# A nanobody on the loops of a pentapeptide repeat protein

The surface this nanobody covers is a row of loops on a pentapeptide repeat protein from Actinomycetes. Acidic and basic side chains lie there beside small residues that leave the backbone exposed.

Target sequence: MTARNRLIALRNHATVTAEDFSGQDLTSIRTHTRFDRCTFAGADLRQATLDRCSFKMCDLSGANLRGASLRGVSLAGCDLRGADLRDTDLTGAHLGRVNTGIPPHGLTDVTGAMFDEAVLRDVRAEDVVGWPF

Starting nanobody: QVQLAETGGGLVQPGGARTLSCAASESDFSKYNMGWYRQAPGKPRELVAEIKAGGYTLYGDSLKGRFTISRDNAANTVNLQMNNLAPEDTALYYCNALRYTYDGILHYWGQGTQVTVSS

Backbone model:
Amino acid sequence: MTARNRLIALRNHATVTAEDFSGQDLTSIRTHTRFDRCTFAGADLRQATLDRCSFKMCDLSGANLRGASLRGVSLAGCDLRGADLRDTDLTGAHLGRVNTGIPPHGLTDVTGAMFDEAVLRDVRAEDVVGWPF
Amino acid sequence: QVQLAETGGGLVQPGGARTLSCAASESDFSKYNMGWYRQAPGKPRELVAEIKAGGYTLYGDSLKGRFTISRDNAANTVNLQMNNLAPEDTALYYCNALRYTYDGILHYWGQGTQVTVSS
């Protein structure tokens, strides 16, 4: 079963832990899932609908999210270095930290991510490494 | 437990090239994100390059085009090709391995190999 088909088959609010989606073609998928310690490194998520998904301690480095809907998403403790977030809707997104008790552990890192034309209304981005705004 | 062994360091002339290699003692090598970091005396350790389990690569900001990371999953190795070396590249170069698992995050470092670019 393809990675796309596995994600599409999940019921809303399913939790996926330690799964590898790196490099996969996930363009235009629609899901409402909690991801914990998953990797999407270099995955193609263009035009995906990921509203209110939760990404906890996930690797999204170099992921292509251009044009994705990410309304109300949680990106806690995620690696977003080099991710393409151009033309995204991040309204109400929370790019928080995972409390590990030992800073700087669990910080979301957006160093080198692209945000051109992203909608950033009501984004919460405290303690985000590389936050350009 | 993953053991990481760096090789390929040494003295090199300015403008020269060098390939560093890191061998890993791990049967699940293909599932690890692999990286090279460096530390010059008196400076913090900095990212040189990473290659993710799925093949995506990242490079440190000041290294554009001069360094190339690659991996050979059959040989359990990750390599760093360094070109056009300058005295500023003198540092101890470390290999690392990182993997997200159901039970946590596994993170291992090698002992490092010294690269010295003569002035």

Residues are numbered sequentially along each chain, without an antibody numbering scheme. Structures and effects on binding are all computed, resting on how a structure prediction model rates the interface, and none is measured.

At the start, the binder's CDR2 loop faces the target's Asp59, Asp79 and Arg81, while CDR3 lies by the target's Arg37. Each candidate is compared with the working design, the best so far, and replaces it only if expected to help.

## The rim of the interface

The first candidate, D28T+G54P, is expected to hurt binding. The binder's Asp28, in CDR1, has no steady partner, and its Gly54, in CDR2, only grazes the target's Ser22. After the swaps, the complex cannot be modelled with confidence. Proline may restrict a turn that needs glycine's flexibility, but neither swap is tested alone.

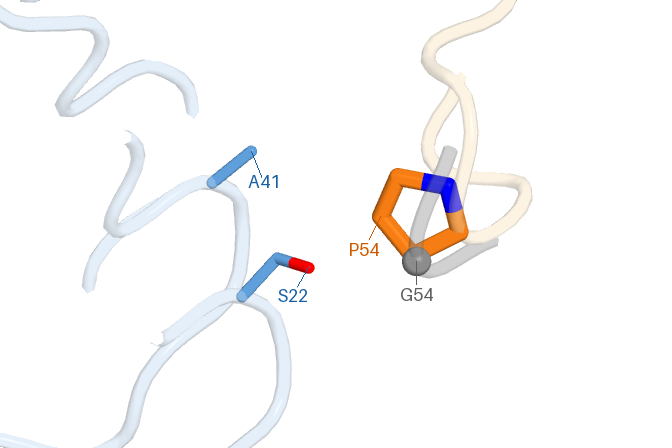
G54P near the target's Ser22 and Ala41, with the old side chain gray, the new one orange and target residues blue. Throughout, dashed lines are the polar contacts of just the one model drawn; the description keeps to bonds found in a majority of the models.

G54R is also expected to hurt. Arginine replaces the glycine beside the target's Ser22, and again no reliable placement emerges. Since two very different residues give this result, the turn may need glycine's small size or backbone freedom.

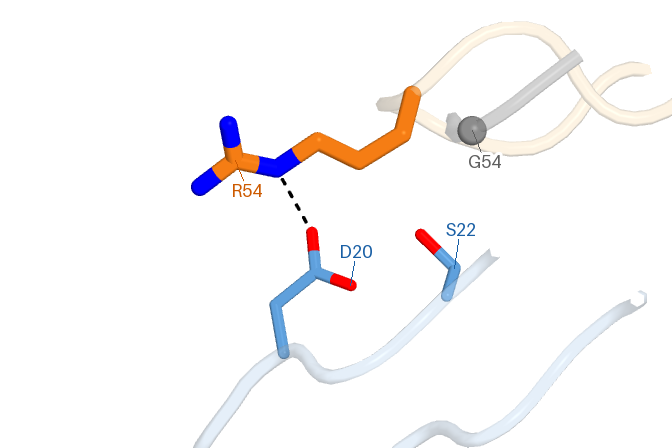
G54R with the target's Asp20 and Ser22.

In CDR3, Y102W is expected to hurt. The binder's Tyr102 rests against the target's Thr17 and hydrogen-bonds through its backbone to Arg37. With tryptophan the binding position becomes uncertain, perhaps because the larger ring does not fit.

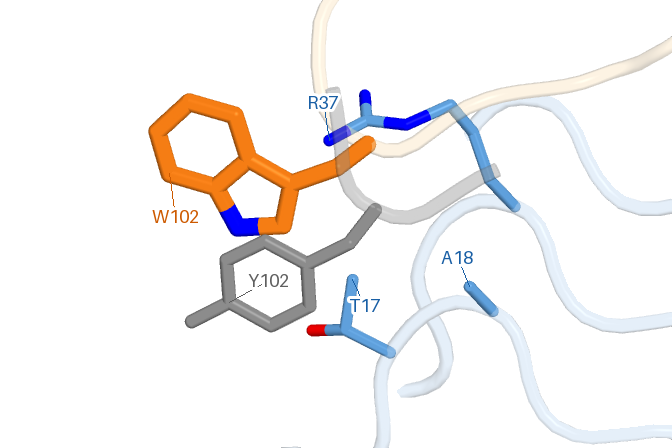
Y102W beside the target's Thr17, Ala18 and Arg37.

## The CDR2 ring and the CDR3 flank

Y56F+H107D is expected to help, and becomes the working design. The binder's Tyr56 covers the target's Ala41, Gly42, Ser61 and Gly62, a flat patch suited to a ring; phenylalanine stays over the last two. In CDR3, His107 has no steady partner, whereas Asp107 touches and hydrogen-bonds to the target's His105. The binder's Leu98, Tyr100 and Ile105 also gain contact with that histidine. This cluster may explain the gain, though the pair does not show what each swap contributes.

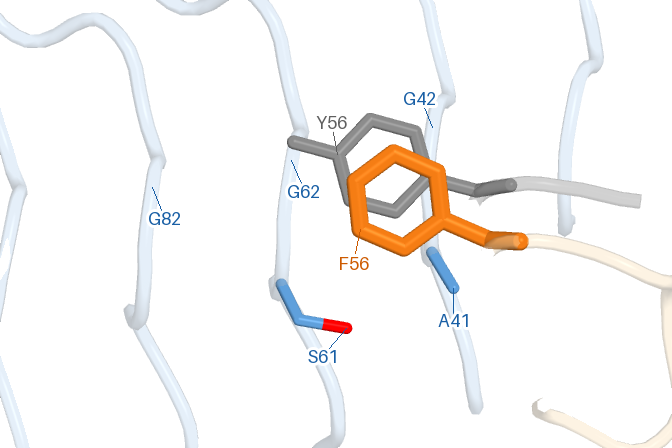
Y56F over the target's Ala41, Gly42, Ser61 and Gly62.

I105A is expected to hurt badly. The binder's Ile105 nestles against the target's Thr100, Ile102 and His105, and with alanine the model finds no dependable arrangement. A lone methyl group probably leaves too much of this partly nonpolar pocket empty.

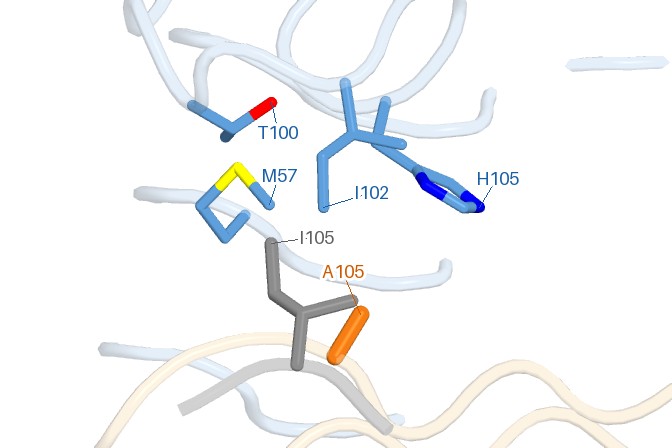
I105A facing the target's Thr100, Ile102 and His105.

## The charged patch and its neighbours

The next candidate, K52S, is expected to hurt greatly. The binder's Lys52, in CDR2, forms salt bridges with the target's Asp59 and Asp79, despite the like charge of Arg81 nearby. Serine has neither the reach nor the charge to do this, which likely explains why the modelled complex becomes unreliable.

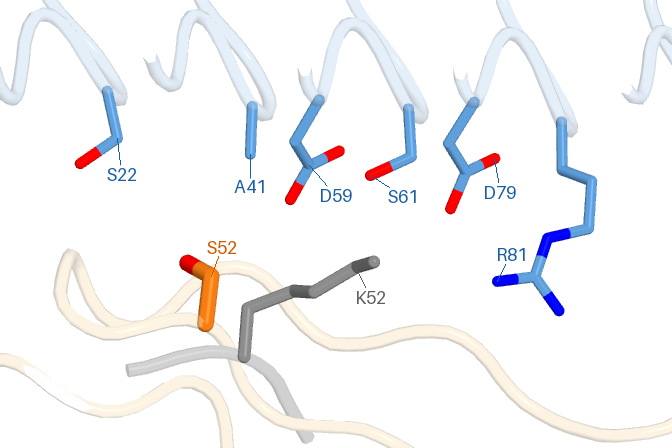
K52S among the target's Asp59, Asp79 and Arg81.

E50N, too, is expected to hurt a great deal. The binder's Glu50 forms a salt bridge with the target's Arg81 while lying close to Asp79. Shorter, neutral asparagine gives no trustworthy placement, suggesting that the bridge is worth more than relief from the neighbouring negative charge.

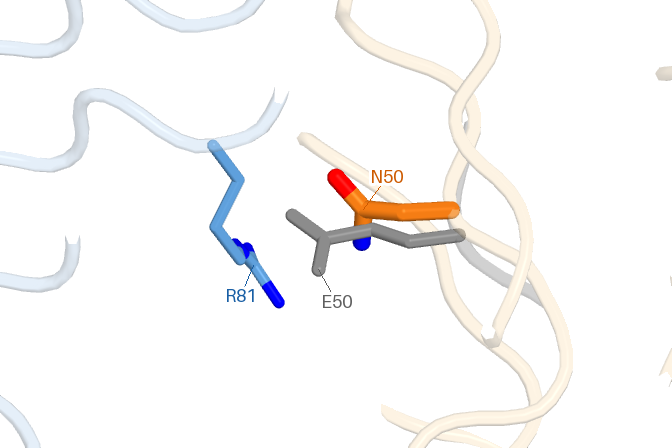
E50N opposite the target's Arg81.

F56Y+Y100N is expected to hurt severely. The binder's Phe56 covers the target's Ser61 and Gly62, while its Tyr100, in CDR3, lies against Arg37 and Met57 and hydrogen-bonds to His105. The candidate cannot be positioned with confidence. Because the starting design accommodates Tyr56, losing the ring at 100 is the likelier cause, though this is not isolated.

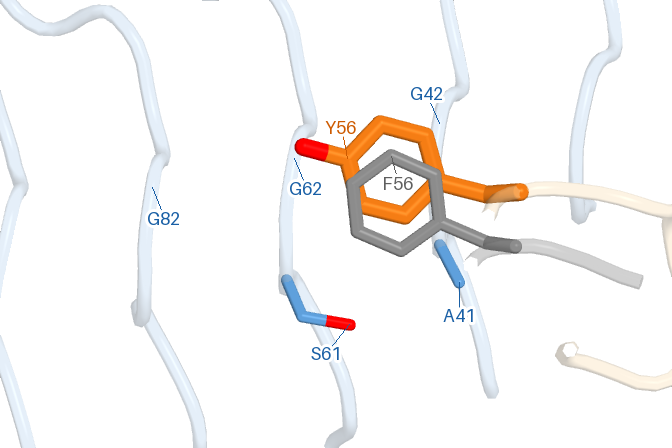
F56Y above the target's Ala41, Gly42, Ser61 and Gly62.

In CDR1, N33H is expected to hurt sharply. The binder's Asn33 only brushes the target's Asp59, yet histidine leaves the whole placement in doubt. So light a contact does not explain the result; the ring might crowd the adjacent salt bridges.

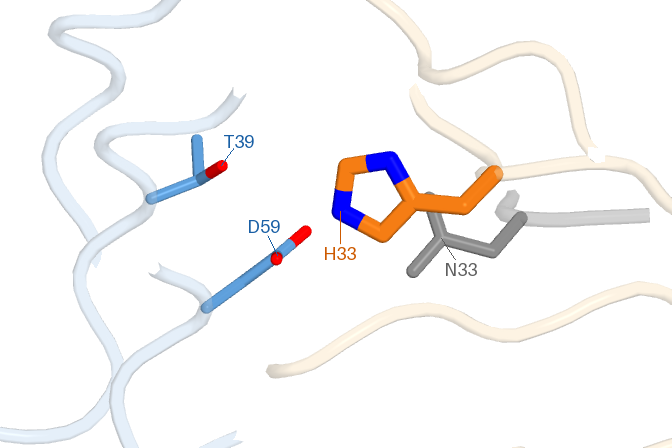
N33H near the target's Thr39 and Asp59.

## Along CDR3 and across to CDR2

Y102A is expected to help, and is carried forward. Where the binder's tyrosine leans on the target's Thr17 and bonds through its backbone to Arg37, alanine only skims both. The contacts do not explain the gain. Together with the tryptophan result, it suggests that the loop settles more easily with little bulk here.

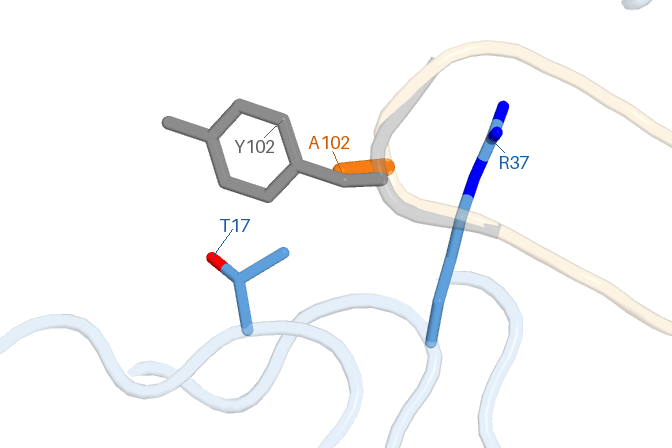
Y102A beside the target's Thr17 and Arg37.

The CDR3 swap L98Y is expected to help as well, and joins the working design. Both leucine and tyrosine touch the target's His105. The binder's Tyr100 now rests against that histidine too, although Asp107 loses its hydrogen bond to it. Flanking the histidine with aromatic rings may more than repay the lost bond.

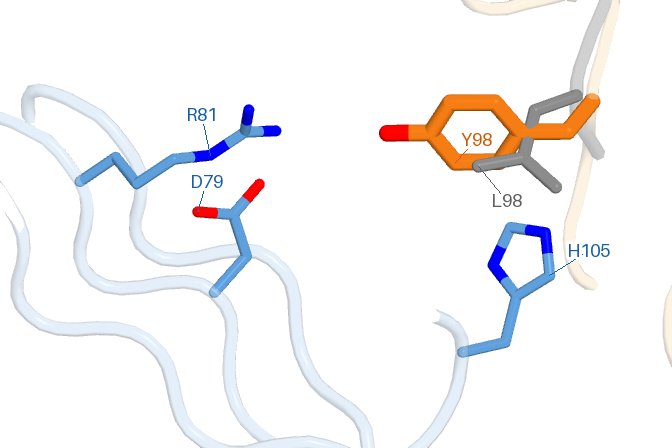
L98Y with the target's Asp79, Arg81 and His105.

L58Q, in CDR2, is expected to hurt markedly. The binder's Leu58 contacts the target's Ser61 and Arg81, while glutamine keeps only Arg81. A branched, nonpolar side chain probably fills this space better than a flexible amide.

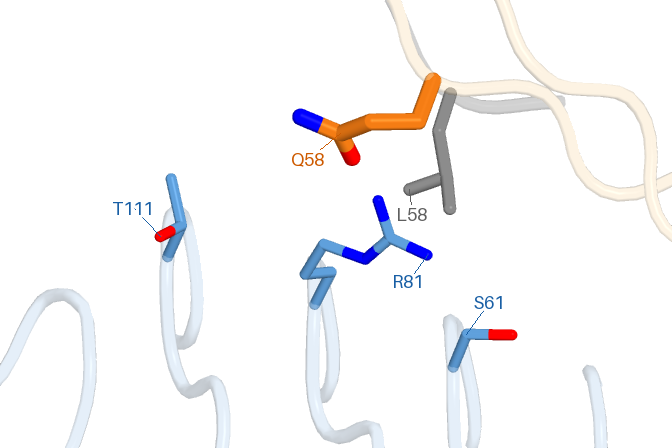
L58Q next to the target's Ser61 and Arg81.

## Around the target's histidine loop

D107F is expected to hurt badly. The binder's Asp107 now just grazes the target's Ile102 and His105. Phenylalanine makes firmer contact with Ile102, but the binder's Ile105 loses touch with the target's Met57. The new ring may disturb the fit of CDR3, and it also removes a negative charge.

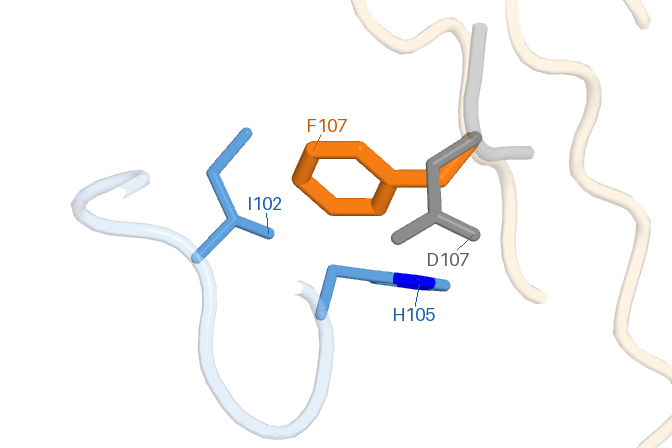
D107F beside the target's Ile102 and His105.

Restoring the original residue with D107H is likewise expected to hurt greatly. Unlike the lightly touching aspartate, the binder's His107 rests on and hydrogen-bonds to the target's His105. However, the binder's Tyr98 and Tyr100 lose their hold on that residue, and Tyr100 picks up the target's Cys58 and Asp59. One direct bond seems a poor trade for the two tyrosines. This reversal also supports a role for Asp107 in the earlier paired gain.

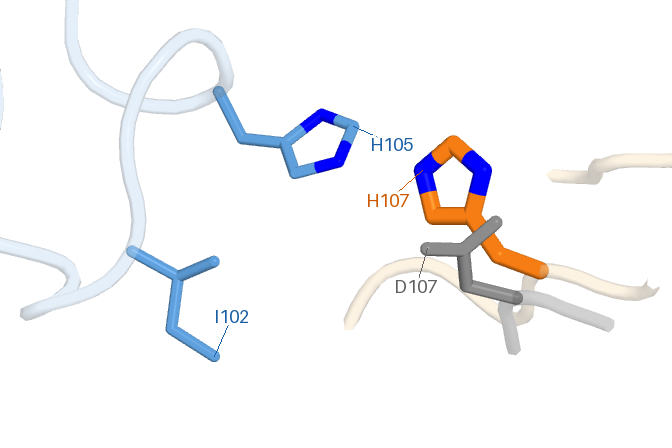
D107H facing the target's Ile102 and His105.

F56L+Y100E is expected to hurt severely. It removes the binder's ring over the target's Ser61 and Gly62, along with the tyrosine spanning Arg37, Met57 and His105. No credible arrangement remains. Glutamate could in principle pair with Arg37, but neither new residue offers a flat face, and the blame cannot be divided.

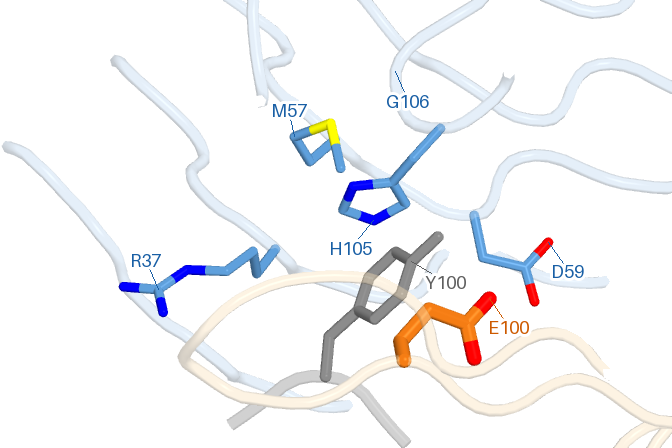
Y100E among the target's Arg37, Met57, Asp59 and His105.

For A102E+D107R, the expectation is that it hurts a great deal. The binder's Ala102 has by now a backbone hydrogen bond to the target's Arg37, whereas glutamate only brushes Arg37 and Met57. Arg107 gives up aspartate's light contacts and finds no steady partner. The binder shifts, and its Tyr98 and Tyr100 part from the target's His105. Either longer side chain could be responsible.

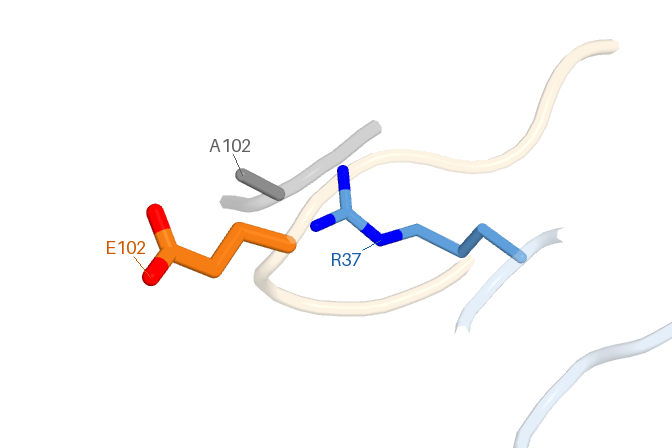
A102E near the target's Arg37, with the old binder laid onto the new pose.

I105V is expected to help, and is kept. Valine retains the target's Thr100, Ile102 and His105 but lacks isoleucine's contact with Met57, and the binder's Thr101 and Ala102 lose their backbone hydrogen bonds to Arg37. These losses do not explain the gain. Given the alanine result, the pocket seems to favor a branched side chain, with valine perhaps the closer fit.

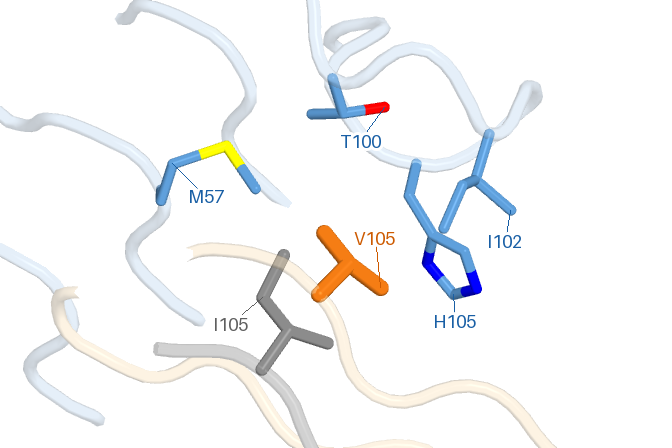
I105V against the target's Thr100, Ile102 and His105.

## The whole interface

The best design carries Y56F+L98Y+Y102A+I105V+H107D. Its interface is modelled with confidence, and it is predicted to bind far better than the starting nanobody.

Final nanobody: QVQLAETGGGLVQPGGARTLSCAASESDFSKYNMGWYRQAPGKPRELVAEIKAGGFTLYGDSLKGRFTISRDNAANTVNLQMNNLAPEDTALYYCNAYRYTADGVLDYWGQGTQVTVSS

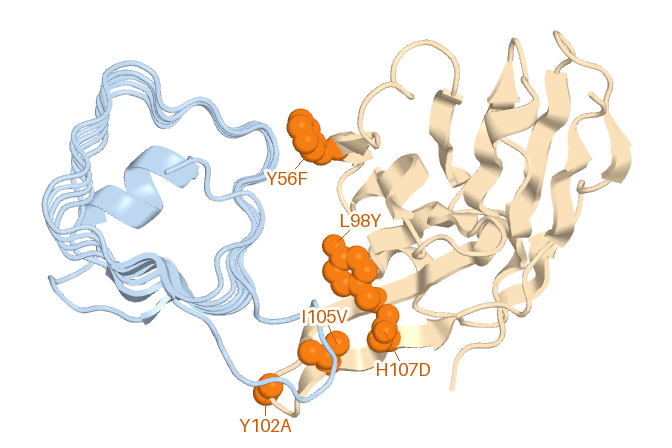
The final complex, with the target pale blue, the binder pale orange and side chains that differ from the start as orange spheres.

On the CDR2 side, the predictions favor complementary charges: the binder's Glu50 for the target's Arg81, and its Lys52 for Asp59 and Asp79. Beside them, they favor a ring at binder position 56 over the target's flat patch of small residues, and nonpolar leucine at 58 against Ser61 and Arg81.

In CDR3, they favor tyrosines at 98 and 100 around the target's His105, with Tyr100 also reaching Arg37 and Met57. Valine at binder position 105 suits the pocket formed by the target's Thr100, Ile102 and His105, while alanine at 102 and aspartate at 107 appear to leave the loop room to settle.

The predictions argue against neutralizing either charged anchor, shrinking binder position 105 to alanine, or adding bulk at 33, 54, 102 or 107. On this target, a new contact appears to be worth little if it displaces the contacts around it.